A helical minibinder against a Sphingomonas DUF3617 family protein

We start with a 94-residue minibinder that lays its third and fourth helices across several strands and neighbouring loops of its target, a DUF3617 family protein from Sphingomonas. All the structures and binding effects here are computed predictions, and none is an experimental measurement.

The target, possibly a single domain of the protein: MTGRVRYAFLGVALTAAAPATLLSQIAPGLWEFSGPRNAPVRRVCLREPEVLARVEHQRRNCTQSIVRNDSITAIVDYTCPGAGFGNSKITMLTPRSMRIETQGISGEAPFAYVVQARRIGPCPAH

The starting binder: MKEILKEFKELFKKMSLEQLKKLKKEFGKLFSKDEAKEYEFILKQIKKNEGDKELLDSIYEQMGYFFIDVGKSEKNEITPKELLKAVKKFAKKN

Predicted complex (target, then binder):
């Protein structure tokens, strides 16, 4: 009697976890931006990792298209209605710091520059 | 602190990868567990990106911030300025 049960047919759903992507590795917190060149260092409370891609447009509502997002490089296109658009290449320098090459249009003016961003701690209580 | 960062950065730019590996051996007891992992990542990034002058310049700057953070740690009885002096001395000797 060959009453083979059919468990084996549905017994395995081997879902391999995707390798950690650069954007998924960005921790929320207080981030410090330096550059371009002699621009003052500035601090931003980062709640959403995708805001790193929008250095020129951090305070805008934008839509993003992820062109590339591997473990150490991300390339992001973004558009901010009424405020411009940009393309950002993000390279992981360390697990808590990034080099961001960004270019596009801010309002009606072109921009192109490089900044570094590093996480320095939790966001301030306020 | 801007001046200390610049001095660290310029120092690291002149050091070979082998000297930077020896830095971990000499100063690694000052590193937290996470900092030790971060330093290993930095060494791998330097090796991987040999020939990319602009990216390496950015990595050396982050090494400067790394050592400043190590020197600011209250658990270490050293300051960033004292640590810079010690690393300079190490670089001359090695």
């Amino acid at each position: 009697m060959t009453g083979r049960v059919r468990y084996a047919f549905l017994g395995v759903a081997l879902t391999a976890a995707a390798p950690a992507t650069l954007l998924s590795q960005i921790a929320p917190g207080l981030w410090e931006f330096s550059g371009p060149r002699n621009a003052p260092v500035r601090r931003v409370c980062l709640r959403e990792p995708e805001v790193l891609a929008r250095v020129e447009h951090q305070r805008r509502n934008c839509t993003q298209s992820i062109v590339r997002n591997d473990s150490i490089t991300a390339i992001v296109d973004y558009t901010c209605p009424g405020a411009g658009f940009g393309n950002s290449k993000i390279t992981m320098l360390t697990p808590r710091s990034m080099r961001i090459e960004t270019q596009g249009i801010s309002g009606e003016a072109p921009f192109a520059y490089v900044v570094q961003a590093r996480r320095i701690g939790p966001c301030p209580a306020h | 602190m801007k001046e200390i960062l610049k001095e660290f950065k310029e120092l690291f730019k002149k050091m070979s990868l082998e000297q930077l590996k020896k830095l971990k051996k000499e100063f690694g007891k000052l590193f937290s567990k996470d900092e030790a992992k971060e330093y290993e990542f930095i060494l791998k990034q330097i090796k991987k990106n040999e020939g990319d002058k602009e990216l390496l310049d950015s990595i050396y700057e982050q090494m400067g911030y790394f050592f400043i953070d190590v020197g600011k740690s209250e658990k270490n009885e050293i300051t960033p300025k004292e640590l810079l002096k010690a690393v300079k001395k190490f670089a001359k000797k090695n």

From helix 3, the binder's F41 rests on the target stretch from M92 to P95, while its E38 pairs with target R96. From helix 4, the binder's S58 and Q62 lie over target L93, and its E54 and D69 reach the target arginines, E54 to R99 and D69 to R96 and R118. Replacements are always in the binder, and each candidate is built on the running best and compared with it.

Candidate 1 is E38Y+E61K. E38 lies against target T94 and forms a salt bridge with R96, while E61 hydrogen bonds to target Q116. Predicted affinity is much lower. The model cannot place this binder reliably, so its contacts are unknown. Removing acids and adding a lysine probably suits an arginine-rich surface poorly.

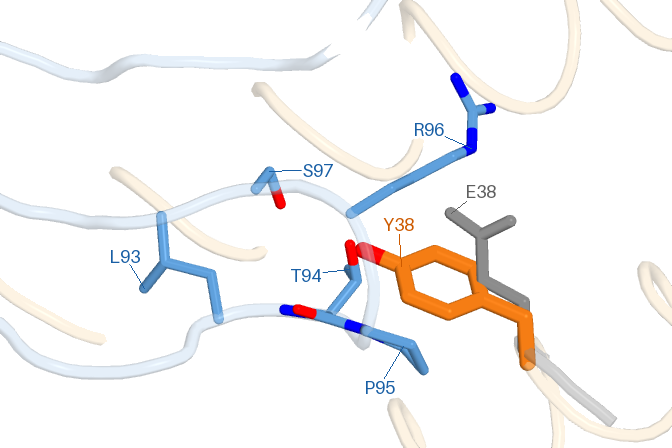
E38Y, laid onto the earlier pose near target T94, P95 and R96, with the old side chain gray, the new one orange and target residues blue. Dashes in these pictures mark polar contacts in a single prediction; the text follows the consensus of the predictions, so the two can differ.

Candidate 2 is S58I. The serine sits against target L93 and R99 and hydrogen bonds to R99. This one is expected to be a far weaker binder, and again no dependable pose emerges. Isoleucine cannot make that hydrogen bond, and its branched bulk may crowd a tight spot.

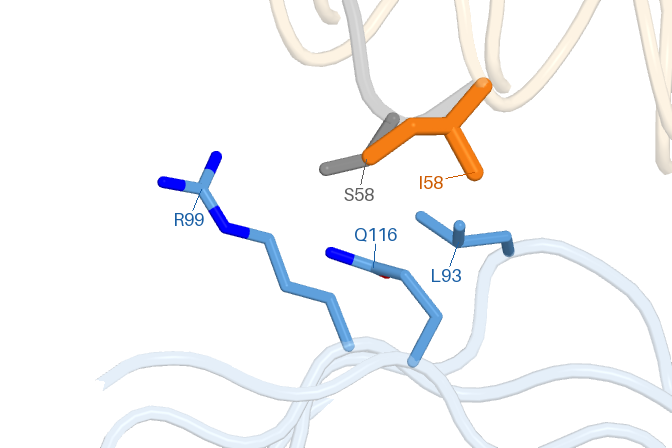
S58I beside target L93, R99 and Q116.

Candidate 3 is E38L+F66W. E38 holds its salt bridge to target R96, which F66 only grazes. The pair is expected to reduce affinity sharply. With the placement uncertain, we can only suspect the lost charge or the larger ring.

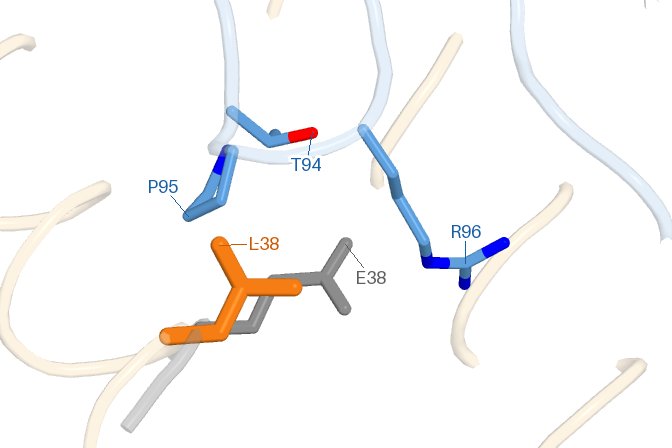
E38L, overlaid on the earlier pose, with target T94, P95 and R96.

Candidate 4 is F41R. The phenylalanine covers target M92, L93, T94 and P95. The variant is predicted to bind much worse. Arginine reaches only P95, and the binder's S58 and Q62 come off L93. A charged side chain seems a poor cover for this largely nonpolar patch.

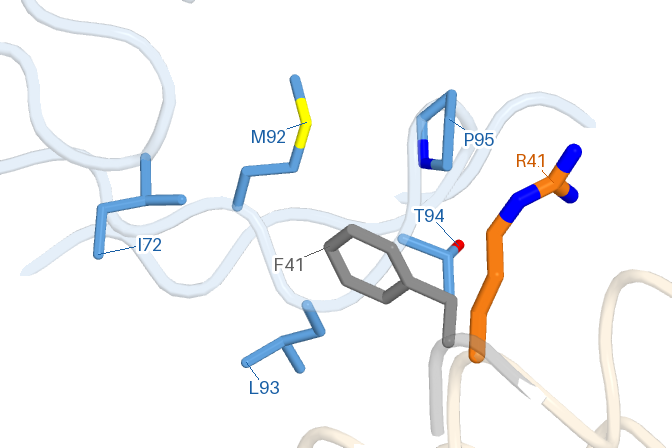
F41R facing target I72 and M92 through P95.

Candidate 5 is Q62E. The glutamine touches target L93 and S97 and hydrogen bonds to S97 and Q116. Predicted affinity is higher, and this becomes the running best. Glutamate keeps those contacts and adds a salt bridge to target R118, likely helping by supplying charge with little change of shape. The binder's I59 also settles against L93, and the backbone of its S58 bonds to Q116.

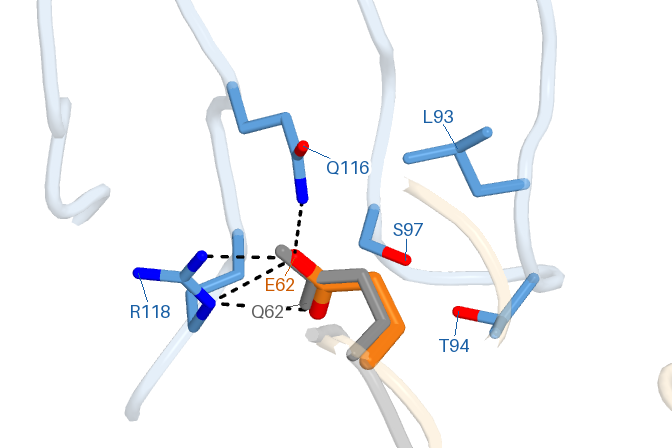
Q62E among target L93, T94, S97, Q116 and R118.

Candidate 6 is S58N+E62M. S58 hydrogen bonds to target R99 and Q116, and E62 to S97 and Q116, alongside its R118 salt bridge. The result is expected to be a weaker binder. Asparagine keeps only the bond to R99, and methionine touches a broad area but makes no polar links. The added surface apparently cannot repay the lost bonds.

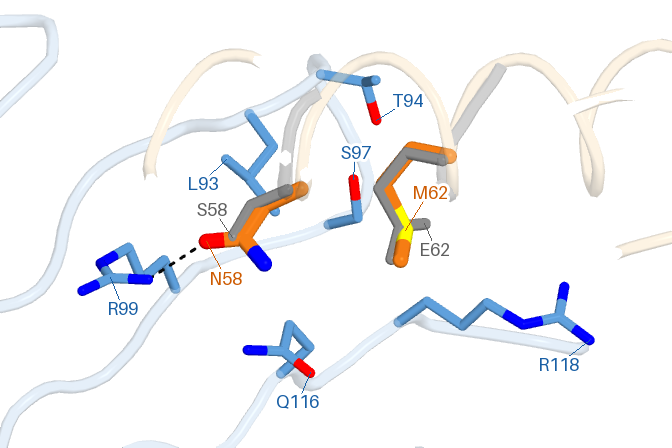
S58N+E62M with target L93, T94, S97, R99, Q116 and R118.

Candidate 7 is E38I+I59N. E38 meets target T94 and R96, and I59 leans on L93. Predicted affinity falls steeply. I38 retains only T94, N59 hardly reaches L93, and the binder shifts, breaking the hydrogen bond from its Q45 to the target M92 backbone. Every candidate so far that strips the acid from position 38 fares badly, though each carries another replacement too.

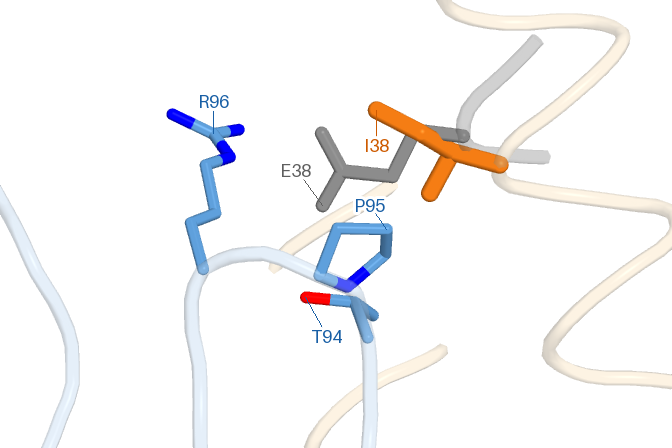
E38I next to target T94, P95 and R96.

Candidate 8 is L55E+F66I. L55 rests on target T91, and F66 brushes R96. This combination is predicted to bind far worse. E55 stays on T91 and gains a salt bridge to R99, but comes close to the target's E101, while I66 makes no lasting contact. Repulsion between the glutamates may outweigh the new bridge, or losing the ring may unsettle the binder.

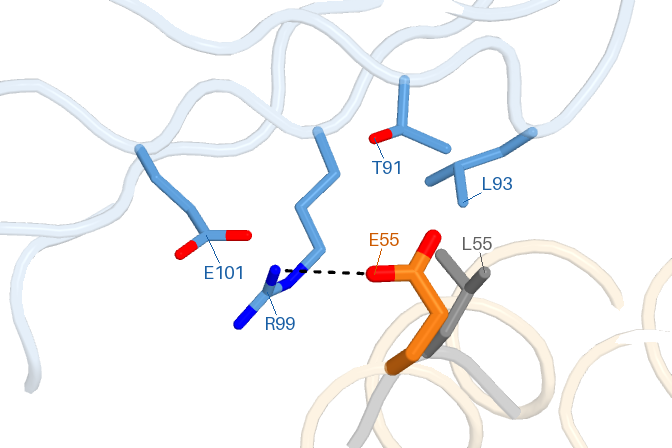
L55E near target T91, L93, R99 and E101.

Candidate 9 is E54Q+E62W. The old glutamates form salt bridges, E54 with target R99 and E62 with R118. The replacements are expected to reduce affinity greatly. Q54 scarcely meets R99, and W62 lies on L93 and T94, bonding to S97 but not to Q116 or R118. Both bridges are gone, and the bulky ring may also disturb its neighbours.

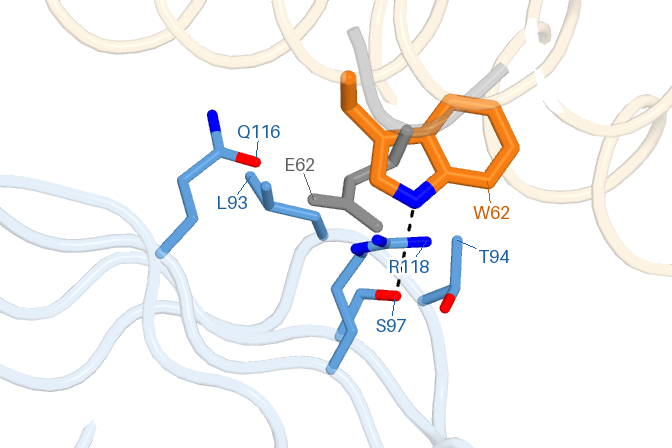
E62W with target L93, T94, S97, Q116 and R118.

Candidate 10 is F41L+I59V. F41 spans target M92 to P95, and I59 touches L93. Here we expect a much weaker binder. Leucine contacts only P95, and valine all but loses L93. Both remain hydrophobic, so the likely trouble is insufficient reach.

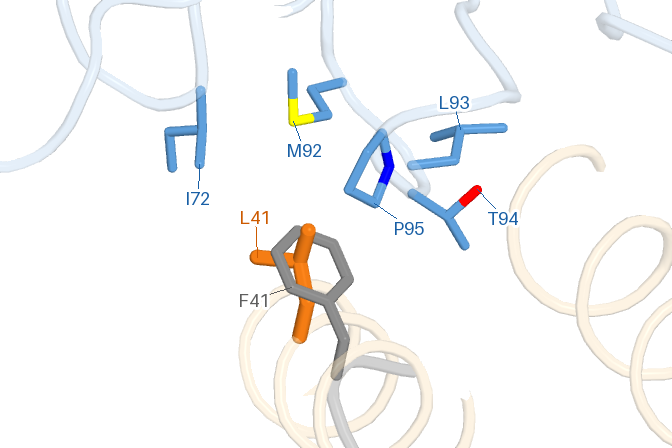
F41L opposite target I72 and M92 through P95.

Candidate 11 is S58E+Y65E. S58 touches target L93 and bonds to R99 and Q116, while Y65 lies against R118. Predicted affinity is far lower. Yet E58 forms a salt bridge with R99, and E65 forms one with R118. The contacts explain little, although the binder's E38 slips off T94 and its E62 loses the bond to Q116. Perhaps the acids on helix 4 are now too crowded.

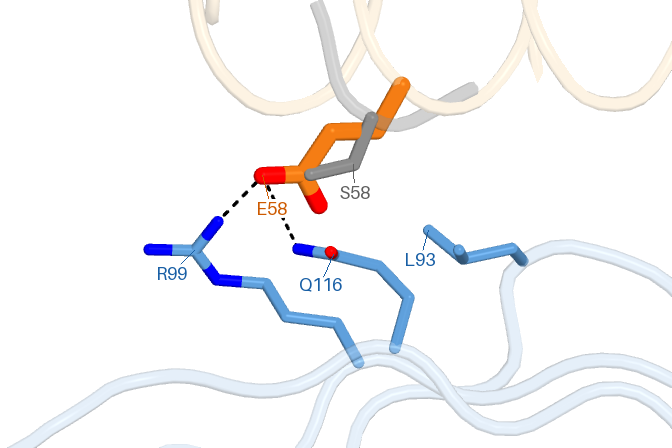
S58E alongside target L93, R99 and Q116.

Candidate 12 is F41M+Q45G. F41 covers target M92 to P95, and Q45 hydrogen bonds to the M92 backbone. This pair is expected to enhance affinity, and both replacements go forward. Methionine holds M92, L93 and T94, while glycine has no stable contact. Helix 4 loosens from L93 and engages R99 more, including through a backbone hydrogen bond from the binder's E54. A long, flexible side chain beside a smaller neighbour may let the helices reseat, but we cannot divide the credit.

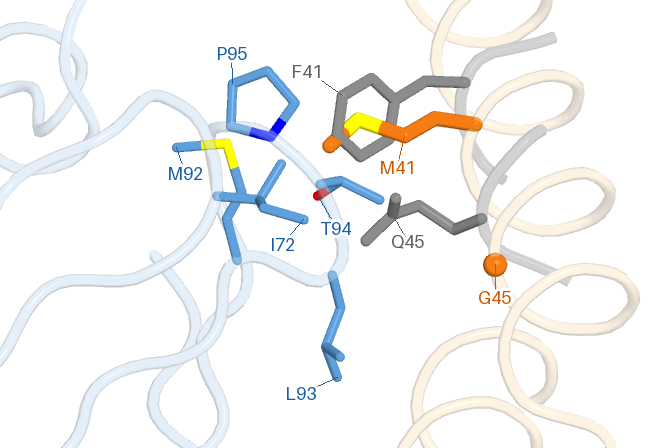
F41M+Q45G with target I72 and M92 through P95.

Candidate 13 is K48R+E54D. By now K48 has no persistent target contact, while E54 holds target R99 by a salt bridge and a backbone bond. Predicted affinity is about the same, so the running best stays. R48 reaches target I72, and the shorter D54 nearly loses R99. Either these effects cancel or neither matters much.

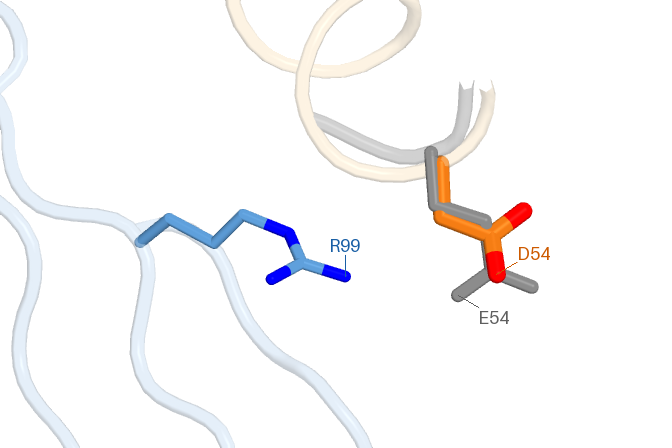
E54D beside target R99.

Candidate 14 is M41F+L55I. M41 lies on target M92, L93 and T94, and L55 on T91. The variant is predicted to bind worse. Phenylalanine regains P95, but isoleucine leaves T91 and only skims R99. The lost T91 contact is a plausible cause, though the returning ring could contribute.

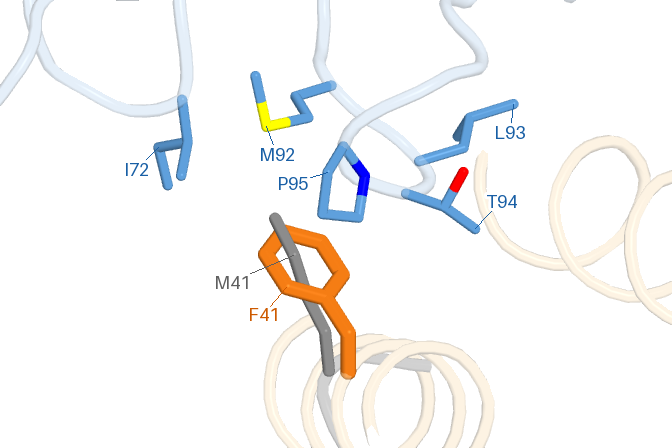
M41F against target I72 and M92 through P95.

Candidate 15 is E38D+E62Q. E38 pairs with target R96, and E62 touches L93, bonds to S97 and pairs with R118. Expected affinity is essentially unchanged, and neither replacement is kept. Aspartate preserves the R96 bridge, consistent with charge mattering more than length there. Q62 only rests on S97, and the binder's D69 loses its bridge to R96. Given the earlier benefit of Q62E, the contacts do not explain this tolerance.

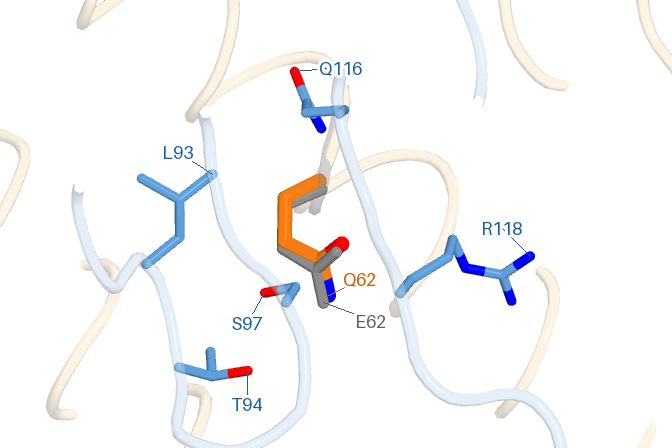
E62Q among target L93, T94, S97, Q116 and R118.

Candidate 16 is I42M+Y65A. I42 touches target T94, and Y65 rests against R118. This is expected to be a stronger binder, and both replacements are kept. M42 and A65 retain those partners, while the binder's S58 and E61 gain contact with Q116 and its E62 fits closer to R118. Removing the tyrosine ring may let helix 4 settle in, although methionine could share the credit.

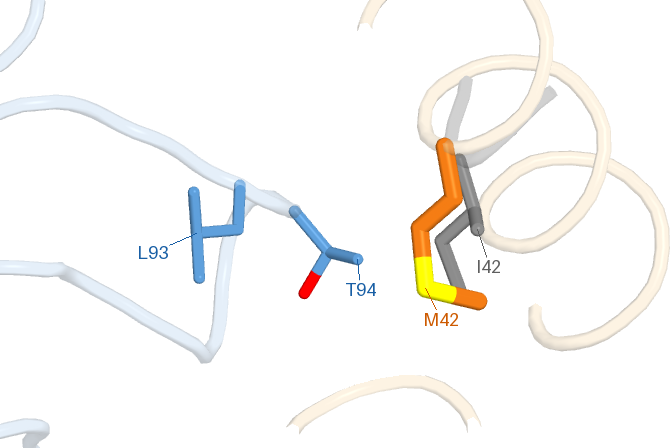
I42M next to target L93 and T94.

The best design overall is candidate 16, carrying F41M+I42M+Q45G+Q62E+Y65A. It is predicted to bind far better than the starting design, with a confidently modelled interface.

Its sequence: MKEILKEFKELFKKMSLEQLKKLKKEFGKLFSKDEAKEYEMMLKGIKKNEGDKELLDSIYEEMGAFFIDVGKSEKNEITPKELLKAVKKFAKKN

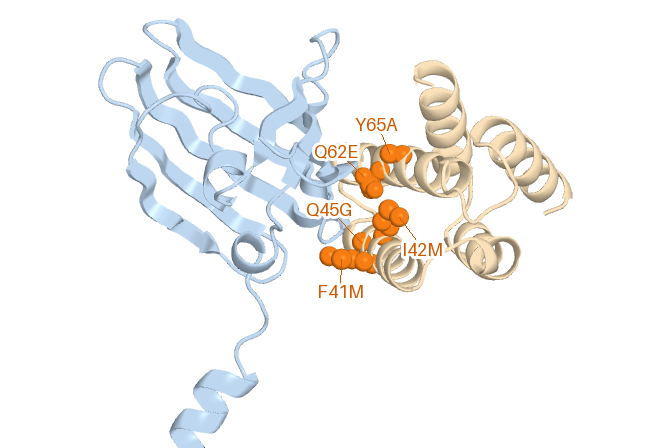
The final complex, with the target pale blue, the binder pale orange and side chains that differ from the start as orange spheres.

So what does this target want? The predictions favor a hydrophobic side chain with enough reach at binder position 41, methionine in the best design, to cover target M92 to T94. Methionine at 42 and leucine at 55 extend that contact over T94 and T91. They favor a small serine at 58, bonding to target R99 and Q116, and accommodate small residues at 45 and 65, though those were tested only in pairs.

Around this centre, the predictions favor acids facing the target's arginines: binder position 38 toward R96 and 62 toward R118, with E54 at R99 and the untested D69 between R96 and R118. The bridges from 54 and 62 appear dispensable in some combinations. They disfavor arginine or leucine at 41, larger residues at 58, hydrophobic replacements at 38 or 62, and an acid at 55 near target E101, with most of that evidence coming from paired replacements. An extra salt bridge is no guarantee of higher predicted affinity, because the side chain must also suit its neighbours.